Interviewer: The target is a MacB-like periplasmic core domain-containing protein from a candidate-phyla bacterium, and the binder is a nanobody, with each chain numbered sequentially from its first residue.

Target sequence: MITRISDVSYNTVGFIHDKVIEDASTSQIGFIEGDAVLDLHKNTIGYILFGRIEDMHHDALAYIEGDILYDATHTVIAYLYSERIEDAFHNTVGYVHNQADKSMIAALIIFGFISLI

Starting nanobody, our first reference: QVQLVESGGGLVQAGGSLRLSCAVSGRSLSLYSFGWFRQAPGKEREFVAGINWAIGRTYVADSAKGRFTISRDNAKNSVYLQMDSLKPEDTALYYCAAVRAARARNYYDESEYDYWGQGTQVTVSS

The two are predicted to dock like this:
């Protein structure tokens, strides 16, 4: 399954190709293996665990509850819908073209694989 | 919150090299992208190079491509700017800056960065 992520002008900002994270030019820039998020050299950079995005030391960076992505201080970062991404003020900032796991979208945002917010 | 302290500036001859360091203190550095900016006398502050801490992706301004390299050291919590083939026009006050990676839409835009160091002076003589 390939999921394309775009900005509000439909310019591609990245792809999720199964468990491979790709930039707009389809170059591989990261991976998801089990709970681990990896850079292109397969170094672990963090984890996705129980609705939580963690750094490599297992410290919480962000949480996902329903459609809400928020940081460890409970400040809303984004709203993640099945086809749409909104900033904390409910402005649409991008689109998800095909379904993707919200936790994977959150990891892409938090670690900066895509920069829409 | 992060705090940034630059070092490594100084006087160097044209054609020479210098390495700037940005010591970063704070939690969860994996959340941040870092940038080097510079401001020459009488000029606006401009982007030099940037790096995403977690994934290691780098960005370099056209004026610095092929001459400057940005890197980071996880063990020392530091961002480096290796400057080679220095020219007098590289003379400037160099700043390290940080922004949440999720919010770094325009990495070249200084207004996007929330945390700034005090700067370190680089002077390149003819």
């Amino acid at each position: 399954m390939i999921t394309r992520i775009s900005d509000v002008s439909y310019n591609t900002v990245g792809f999720i190709h199964d468990k491979v994270i790709e930039d707009a030019s389809t170059s591989q820039i990261g991976f998801i293996e089990g709970d681990a998020v990896l850079d292109l050299h397969k170094n672990t950079i963090g984890y996705i665990l129980f609705g939580r995005i963690e750094d490599m030391h297992h410290d919480a960076l962000a949480y996902i509850e329903g459609d809400i992505l928020y940081d460890a201080t409970h400040t809303v970062i984004a709203y993640l819908y099945s086809e749409r991404i909104e900033d904390a003020f409910h402005n649409t900032v991008g689109y998800v073209h095909n379904q993707a796991d919200k936790s994977m979208i959150a990891a892409l945002i938090i670690f900066g694989f895509i920069s829409l917010i | 919150q992060v705090q940034l302290v630059e070092s490594g500036g100084g006087l160097v001859q044209a054609g020479g090299s210098l390495r700037l360091s940005c010591a970063v203190s704070g939690r969860s550095l994996s959340l941040y992208s870092f940038g080097w900016f510079r401001q020459a006398p009488g000029k606006e502050r401009e982007f030099v190079a940037g790096i995403n801490w977690a994934i290691g992706r780098t960005y370099v301004a056209d004026s610095a491509k092929g001459r400057f390299t940005i890197s980071r050291d996880n063990a020392k919590n530091s961002v480096y700017l290796q400057m080679d083939s220095l020219k007098p026009e590289d003379t400037a006050l160099y700043y390290c800056a940080a922004v949440r990676a999720a919010r770094a839409r325009n990495y070249y835009d200084e207004s996007e960065y929330d945390y700034w160091g005090q700067g370190t002076q680089v002077t390149v003589s003819s």

Everything we discuss, structures and outcomes alike, is computed by models; no experiment has tested any of it. First, leucine 31 to tyrosine, in the binder's CDR1 loop. Is this variant better at binding than the reference?

Designer: No, it's predicted to be far worse, so the starting nanobody remains the reference. There, the binder's Leu31 sits against the target's Leu61, one greasy side chain on another. With tyrosine, the model can't place the loop reliably, so there are no new contacts to read. Tyrosine is larger and more polar than leucine, but nothing here shows that either property is the cause.

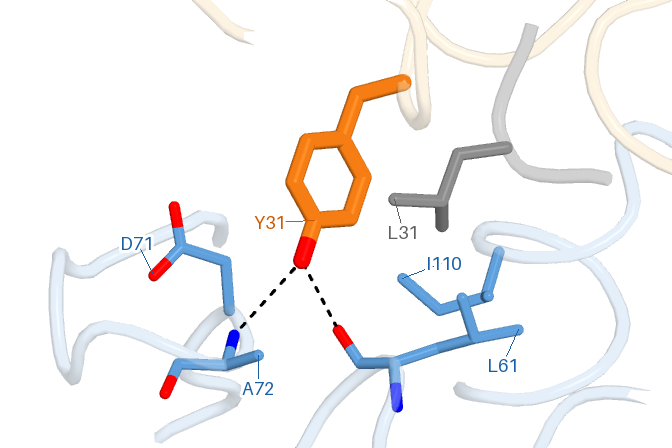
Leucine 31 to tyrosine, with the old side chain in gray, the new one in orange and the target's Leu61, Asp71, Ala72 and Ile110 in blue. The close-ups each come from a single predicted structure, whose polar contacts are dashed; a bond that most other predictions lack is treated as absent in the text.

Interviewer: Suppose we introduce alanine 102 to proline, in the CDR3 loop. What happens to binding?

Designer: Predicted binding drops sharply, and the reference stays. The binder's Ala102 rests on the target's Ile109 and shares a backbone-to-backbone hydrogen bond with the target's Ile117. No dependable arrangement emerges for proline. A likely reason is that proline's ring stiffens the backbone, which could stop this stretch of loop from lying along the target as before.

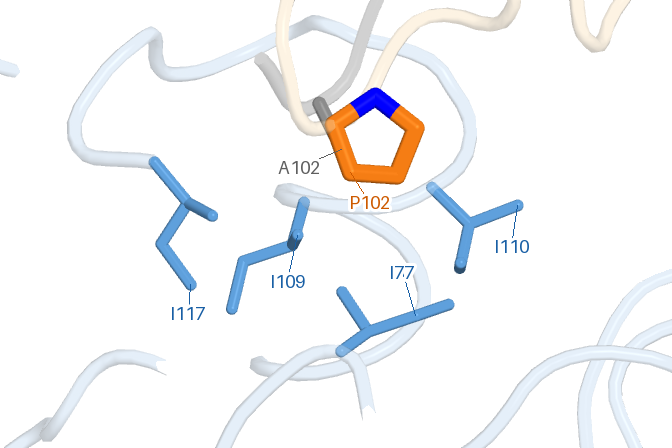
Alanine 102 to proline, beside the target's Ile77, Ile109, Ile110 and Ile117.

Interviewer: What's the verdict on a pair: leucine 31 to phenylalanine with alanine 104 to leucine?

Designer: Unfavourable, with much weaker binding predicted. Neither swap is kept. Leu31 has its contact with the target's Leu61, while Ala104, in CDR3, only grazes the target's Ser115. Both new side chains are hydrophobic, yet the model finds no reliable position for either. The contacts don't explain why, and the two swaps can't be told apart here.

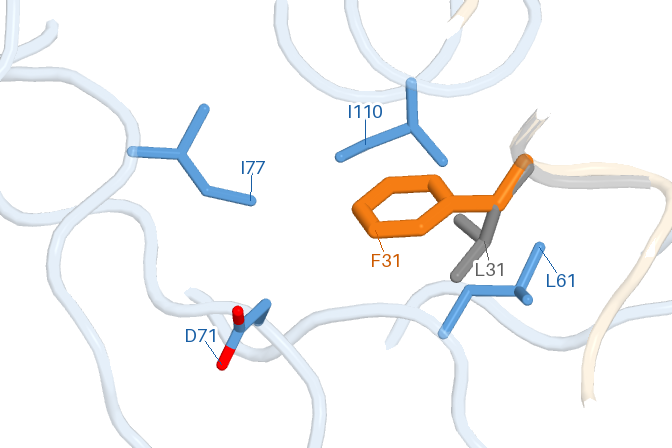
Leucine 31 to phenylalanine, beside the target's Leu61, Asp71, Ile77 and Ile110.

Interviewer: Next is serine 30 to tyrosine, also in CDR1. Is the variant worse at binding than the reference?

Designer: Yes, far worse by prediction, so serine stays. The binder's Ser30 is small and has only light contact with the target's Asp55, Ile110 and Phe111. Tyrosine puts a large ring where a tiny side chain was, and its placement can't be trusted. Crowding is the plausible inference: a light contact may mean there is little room to spare, rather than a gap waiting to be filled.

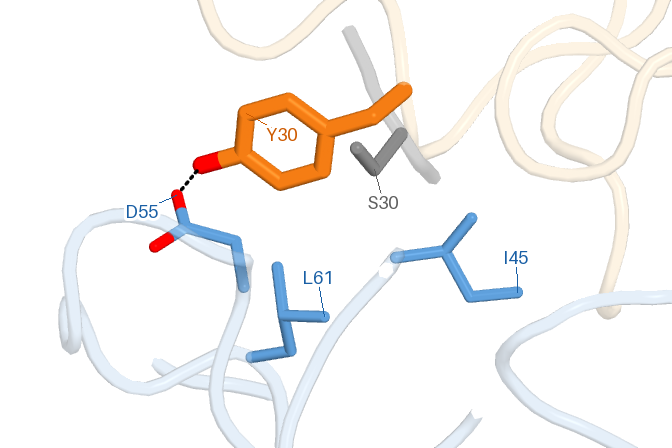
Serine 30 to tyrosine, beside the target's Ile45, Asp55 and Leu61.

Interviewer: Now arginine 57 to glycine, in CDR2. What happens to binding?

Designer: It falls a long way in the prediction, and Arg57 is retained. That is striking, because this arginine does little visible work: it just brushes the target's Ile29 and Phe113. Glycine removes the whole side chain, and the model loses its grip on the arrangement. Perhaps the long side chain offers useful cover, or perhaps glycine makes the loop too flexible. The contacts alone don't decide it.

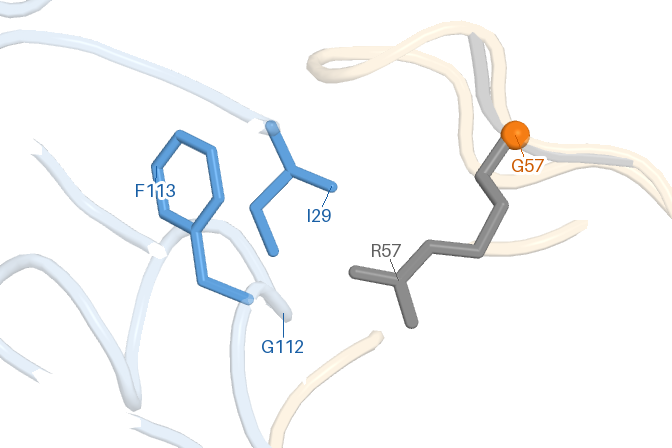
Arginine 57 to glycine, laid onto the earlier design's pose, beside the target's Ile29, Gly112 and Phe113.

Interviewer: What's the verdict on arginine 103 to tyrosine, in CDR3?

Designer: Favourable: binding is predicted to improve by a large margin, and this design becomes the reference. The binder's Arg103 was only skimming the target's Ile117. Tyr103 lies against both Ile77 and Ile117 of the target. The neighbouring Ala102 loses its backbone hydrogen bond with Ile117, but the overall prediction still rises strongly. The likely reason is that an aromatic ring suits two isoleucines better than a charged side chain does.

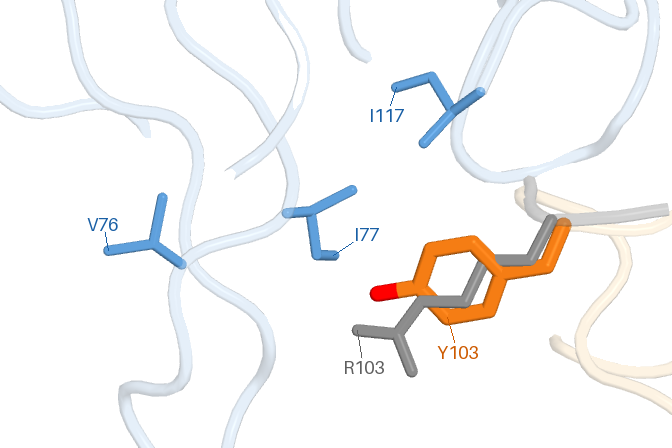
Arginine 103 to tyrosine, beside the target's Val76, Ile77 and Ile117.

Interviewer: With Tyr103 in place, take leucine 31 to tyrosine together with alanine 104 to leucine. Is that pair better or worse at binding than the reference?

Designer: Better, by a plain margin in the prediction, so both swaps are carried forward alongside Tyr103. Leu31 touched the target's Leu61; Tyr31 reaches Leu61 and Ile110. Residue 104 keeps its backbone hydrogen bond to the target's Ser115, as a change of side chain allows. Elsewhere, the binder's Ser28 gains a hydrogen bond to the target's Asp55. The wider contact at 31 is a reasonable explanation, but the pair was modelled together, so neither swap can claim the gain. Leucine 31 to tyrosine fared badly alone in the starting nanobody, so its effect seems to depend on its surroundings.

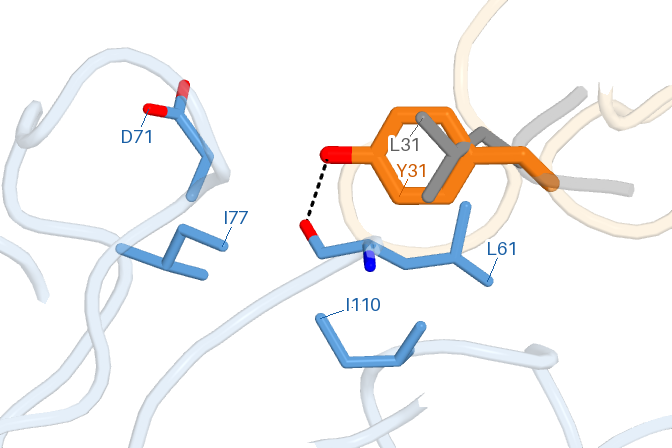
Leucine 31 to tyrosine, beside the target's Leu61, Asp71, Ile77 and Ile110.

Interviewer: On that new reference, suppose we introduce serine 30 to threonine and alanine 102 to glutamine. What happens to binding?

Designer: Binding is predicted to decrease greatly, and neither swap is kept. This time the model does show contacts, and they look respectable. Thr30 settles on the target's Ile45, where Ser30 had only light touches, and Gln102 meets Ile109 and Ile110, where Ala102 met Ile109 alone. So more contact doesn't mean better predicted binding. One possible cost is burying glutamine's polar end among isoleucines, though the pair doesn't isolate it.

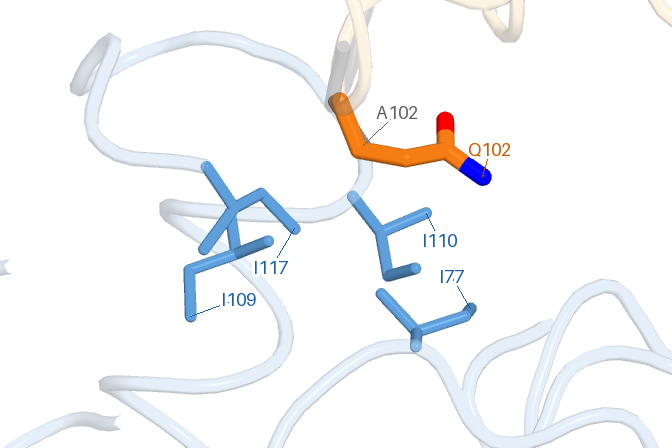
Alanine 102 to glutamine, beside the target's Ile77, Ile109, Ile110 and Ile117.

Interviewer: What's the verdict on isoleucine 55 to glycine with arginine 100 to serine?

Designer: Unfavourable, with far weaker binding predicted; the reference holds. Ile55, in CDR2, nestles against the target's Gly112 and Phe113. Arg100, in CDR3, forms a salt bridge with the target's Asp71. Glycine has no side chain to cover Phe113, and serine has no charge to pair with Asp71. Losing both a greasy contact and a charge pair plausibly accounts for the drop, but the shares can't be divided.

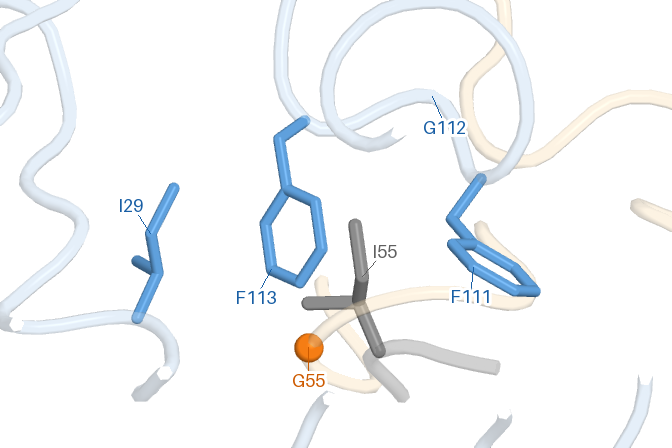
Isoleucine 55 to glycine, laid onto the earlier design's pose, beside the target's Ile29, Phe111, Gly112 and Phe113.

Interviewer: Serine 28 to lysine, in CDR1, sets a positive charge near the target's Asp55. Is that variant better at binding than the reference?

Designer: No, the prediction is much worse, and Ser28 stays. On charge alone, lysine beside an aspartate sounds attractive. But Ser28 already hydrogen-bonds to Asp55 and sits snugly against it, and lysine is far longer. The model gives no reliable position for it. My inference is that a compact polar side chain suits this spot, and that opposite charge doesn't make up for the extra length.

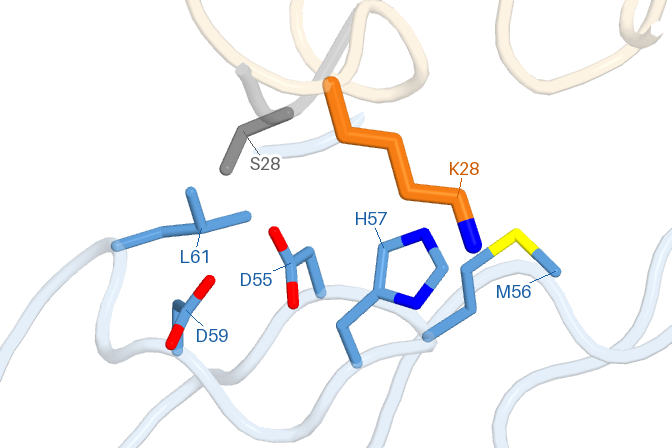
Serine 28 to lysine, laid onto the earlier design's pose, beside the target's Asp55, Met56, His57, Asp59 and Leu61.

Interviewer: Suppose we introduce arginine 27 to glutamate, in CDR1, plus arginine 57 to glycine. What happens to binding?

Designer: It drops steeply in the prediction, so both arginines remain. Arg27 forms a salt bridge with the target's Asp59, and glutamate would put a negative charge near another negative charge, where repulsion is expected. Arg57 has only faint contact with the target's Asp23, Ile29, Gly112 and Phe113, but its change to glycine was also predicted to be very costly in the starting nanobody. The pair doesn't show how much each swap contributes here.

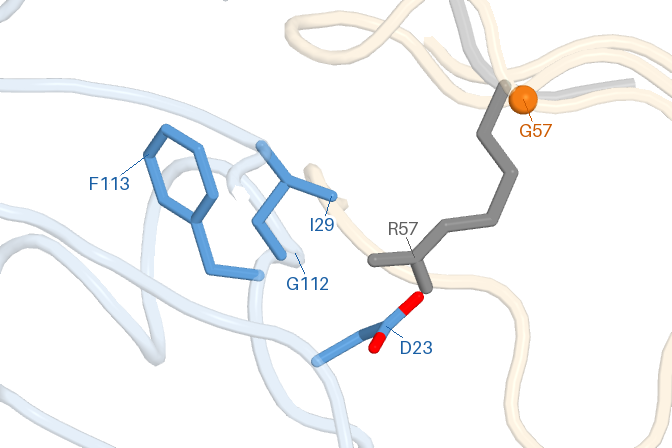
Arginine 57 to glycine, laid onto the earlier design's pose, beside the target's Asp23, Ile29, Gly112 and Phe113.

Interviewer: What's the verdict on alanine 101 to phenylalanine with arginine 105 to leucine, both in CDR3?

Designer: Unfavourable: binding is predicted to be much weaker, and the reference is unchanged. Ala101 lies lightly beside the target's Ile109, Ile110, Phe111 and Gly112, so a bulky phenylalanine may be crowded there. Arg105 rests along the target's Leu116 and Ile117. Leucine might seem a natural partner for those two, but it is shorter and uncharged. With no trustworthy arrangement, the contacts can't say which swap does the damage.

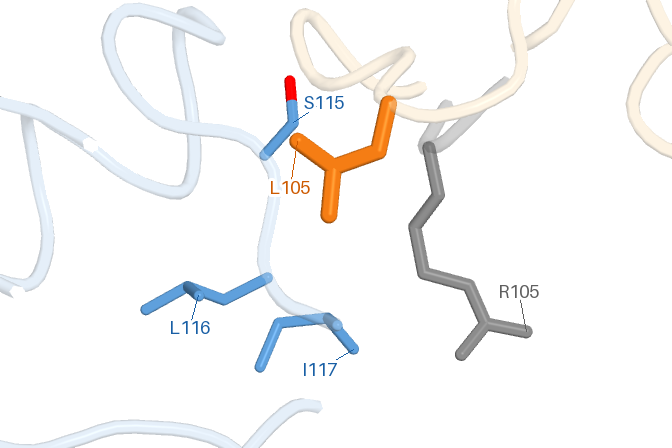
Arginine 105 to leucine, laid onto the earlier design's pose, beside the target's Ser115, Leu116 and Ile117.

Interviewer: Next, tyrosine 31 to histidine with alanine 101 to glycine. Is this pair worse at binding than the reference?

Designer: Yes, it's predicted to be far worse, and neither swap is adopted. Tyr31 bridges the target's Leu61 and Ile110; histidine is smaller and more polar, so it probably suits that greasy pair less well. At 101, glycine removes a small side chain that has only slight contact and loosens the loop. Either could matter, and the model offers no dependable placement to separate them.

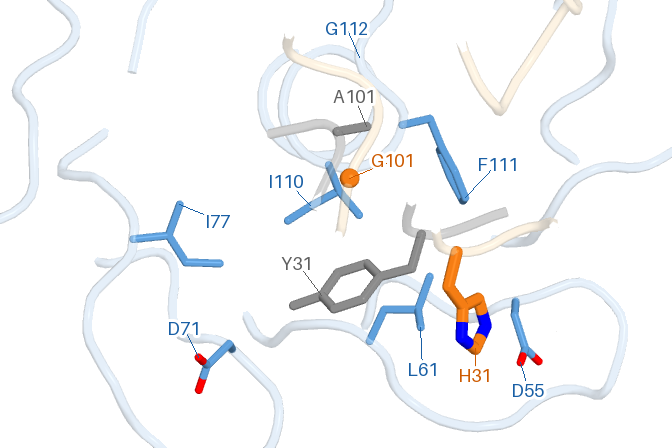
Tyrosine 31 to histidine and alanine 101 to glycine, laid onto the earlier design's pose, beside the target's Asp55, Leu61, Asp71, Ile77, Ile110, Phe111 and Gly112.

Interviewer: Suppose we introduce serine 28 to asparagine and tyrosine 103 to isoleucine. What happens to binding?

Designer: Predicted binding falls heavily, so Ser28 and Tyr103 both stay. Ser28 has its hydrogen bond to the target's Asp55, and Tyr103 lies on the target's Ile117. Isoleucine is still hydrophobic but lacks the aromatic ring, which may be what this position needs. Asparagine is polar like serine, only bulkier. Since the two changed together, the loss can't be pinned on either.

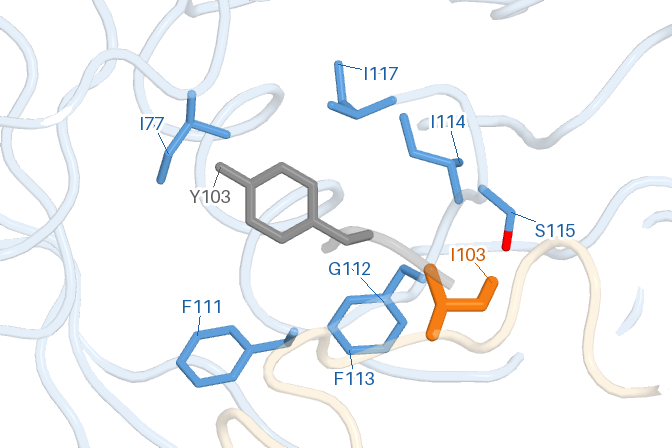
Tyrosine 103 to isoleucine, laid onto the earlier design's pose, beside the target's Ile77, Phe111, Gly112, Phe113, Ile114, Ser115 and Ile117.

Interviewer: What's the verdict on tyrosine 31 to phenylalanine, on its own?

Designer: Unfavourable, with binding predicted to be plainly weaker, though not drastically so. Tyrosine stays. Phe31 still meets the target's Leu61 and Ile110, just as Tyr31 does, so the listed contacts don't explain the loss. The two side chains differ only by tyrosine's hydroxyl group, so that group presumably helps, though the model shows no hydrogen bond for it.

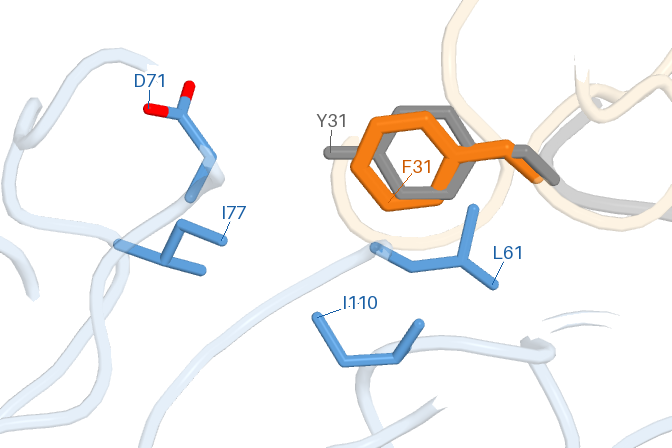
Tyrosine 31 to phenylalanine, beside the target's Leu61, Asp71, Ile77 and Ile110.

Interviewer: That was the last swap. Which design stands as the overall best?

Designer: The one carrying three swaps from the start: arginine 103 to tyrosine, then leucine 31 to tyrosine and alanine 104 to leucine together. Its binding is predicted to be far stronger than the starting nanobody's.

Final sequence: QVQLVESGGGLVQAGGSLRLSCAVSGRSLSYYSFGWFRQAPGKEREFVAGINWAIGRTYVADSAKGRFTISRDNAKNSVYLQMDSLKPEDTALYYCAAVRAAYLRNYYDESEYDYWGQGTQVTVSS

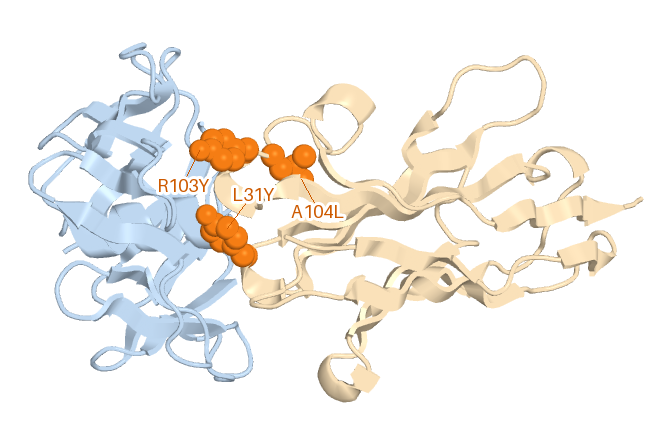
The whole final complex, with the target in pale blue, the binder in pale orange and the side chains that differ from the start as orange spheres.

Interviewer: So what does this target want from a binder?

Designer: It presents a greasy surface, including Leu61, Ile109, Ile110, Phe111, Phe113, Leu116 and Ile117, edged by acidic Asp55, Asp59 and Asp71. The predictions favor matching both features.

At 103, they favor tyrosine: it clearly beats arginine, and isoleucine did badly, though only alongside a change at 28. At 31, they favor tyrosine over phenylalanine in the final setting, but its advantage over leucine was seen only together with Leu104, and only once Tyr103 was present. Leu104 itself remains unproven as a separate gain.

Around the acids, the predictions favor keeping Arg27 near Asp59, Arg100 near Asp71 and a compact serine at 28 by Asp55. The evidence for the two arginines comes only from paired swaps, whereas lysine at 28 failed alone. Arg57 deserves keeping despite its faint contacts, since glycine there was costly by itself.

Ile55 appears to cover Phe113, and Arg105 lies along Leu116 and Ile117; both were tested only in pairs. Asn52, which hydrogen-bonds to the backbone of Phe111, and Ala54, which sits on Ile45 and Phe111, were never changed, so their importance is inferred from contacts alone.

As for what to avoid, the predictions speak against tyrosine at 30 and proline at 102, each on its own. They also give reason for caution about glutamine at 102, and about either phenylalanine or glycine at 101, though those came in pairs. The broader lesson is that a light contact isn't an invitation to fill space, and a swap that fails in one setting may be worth retrying after its neighbours change.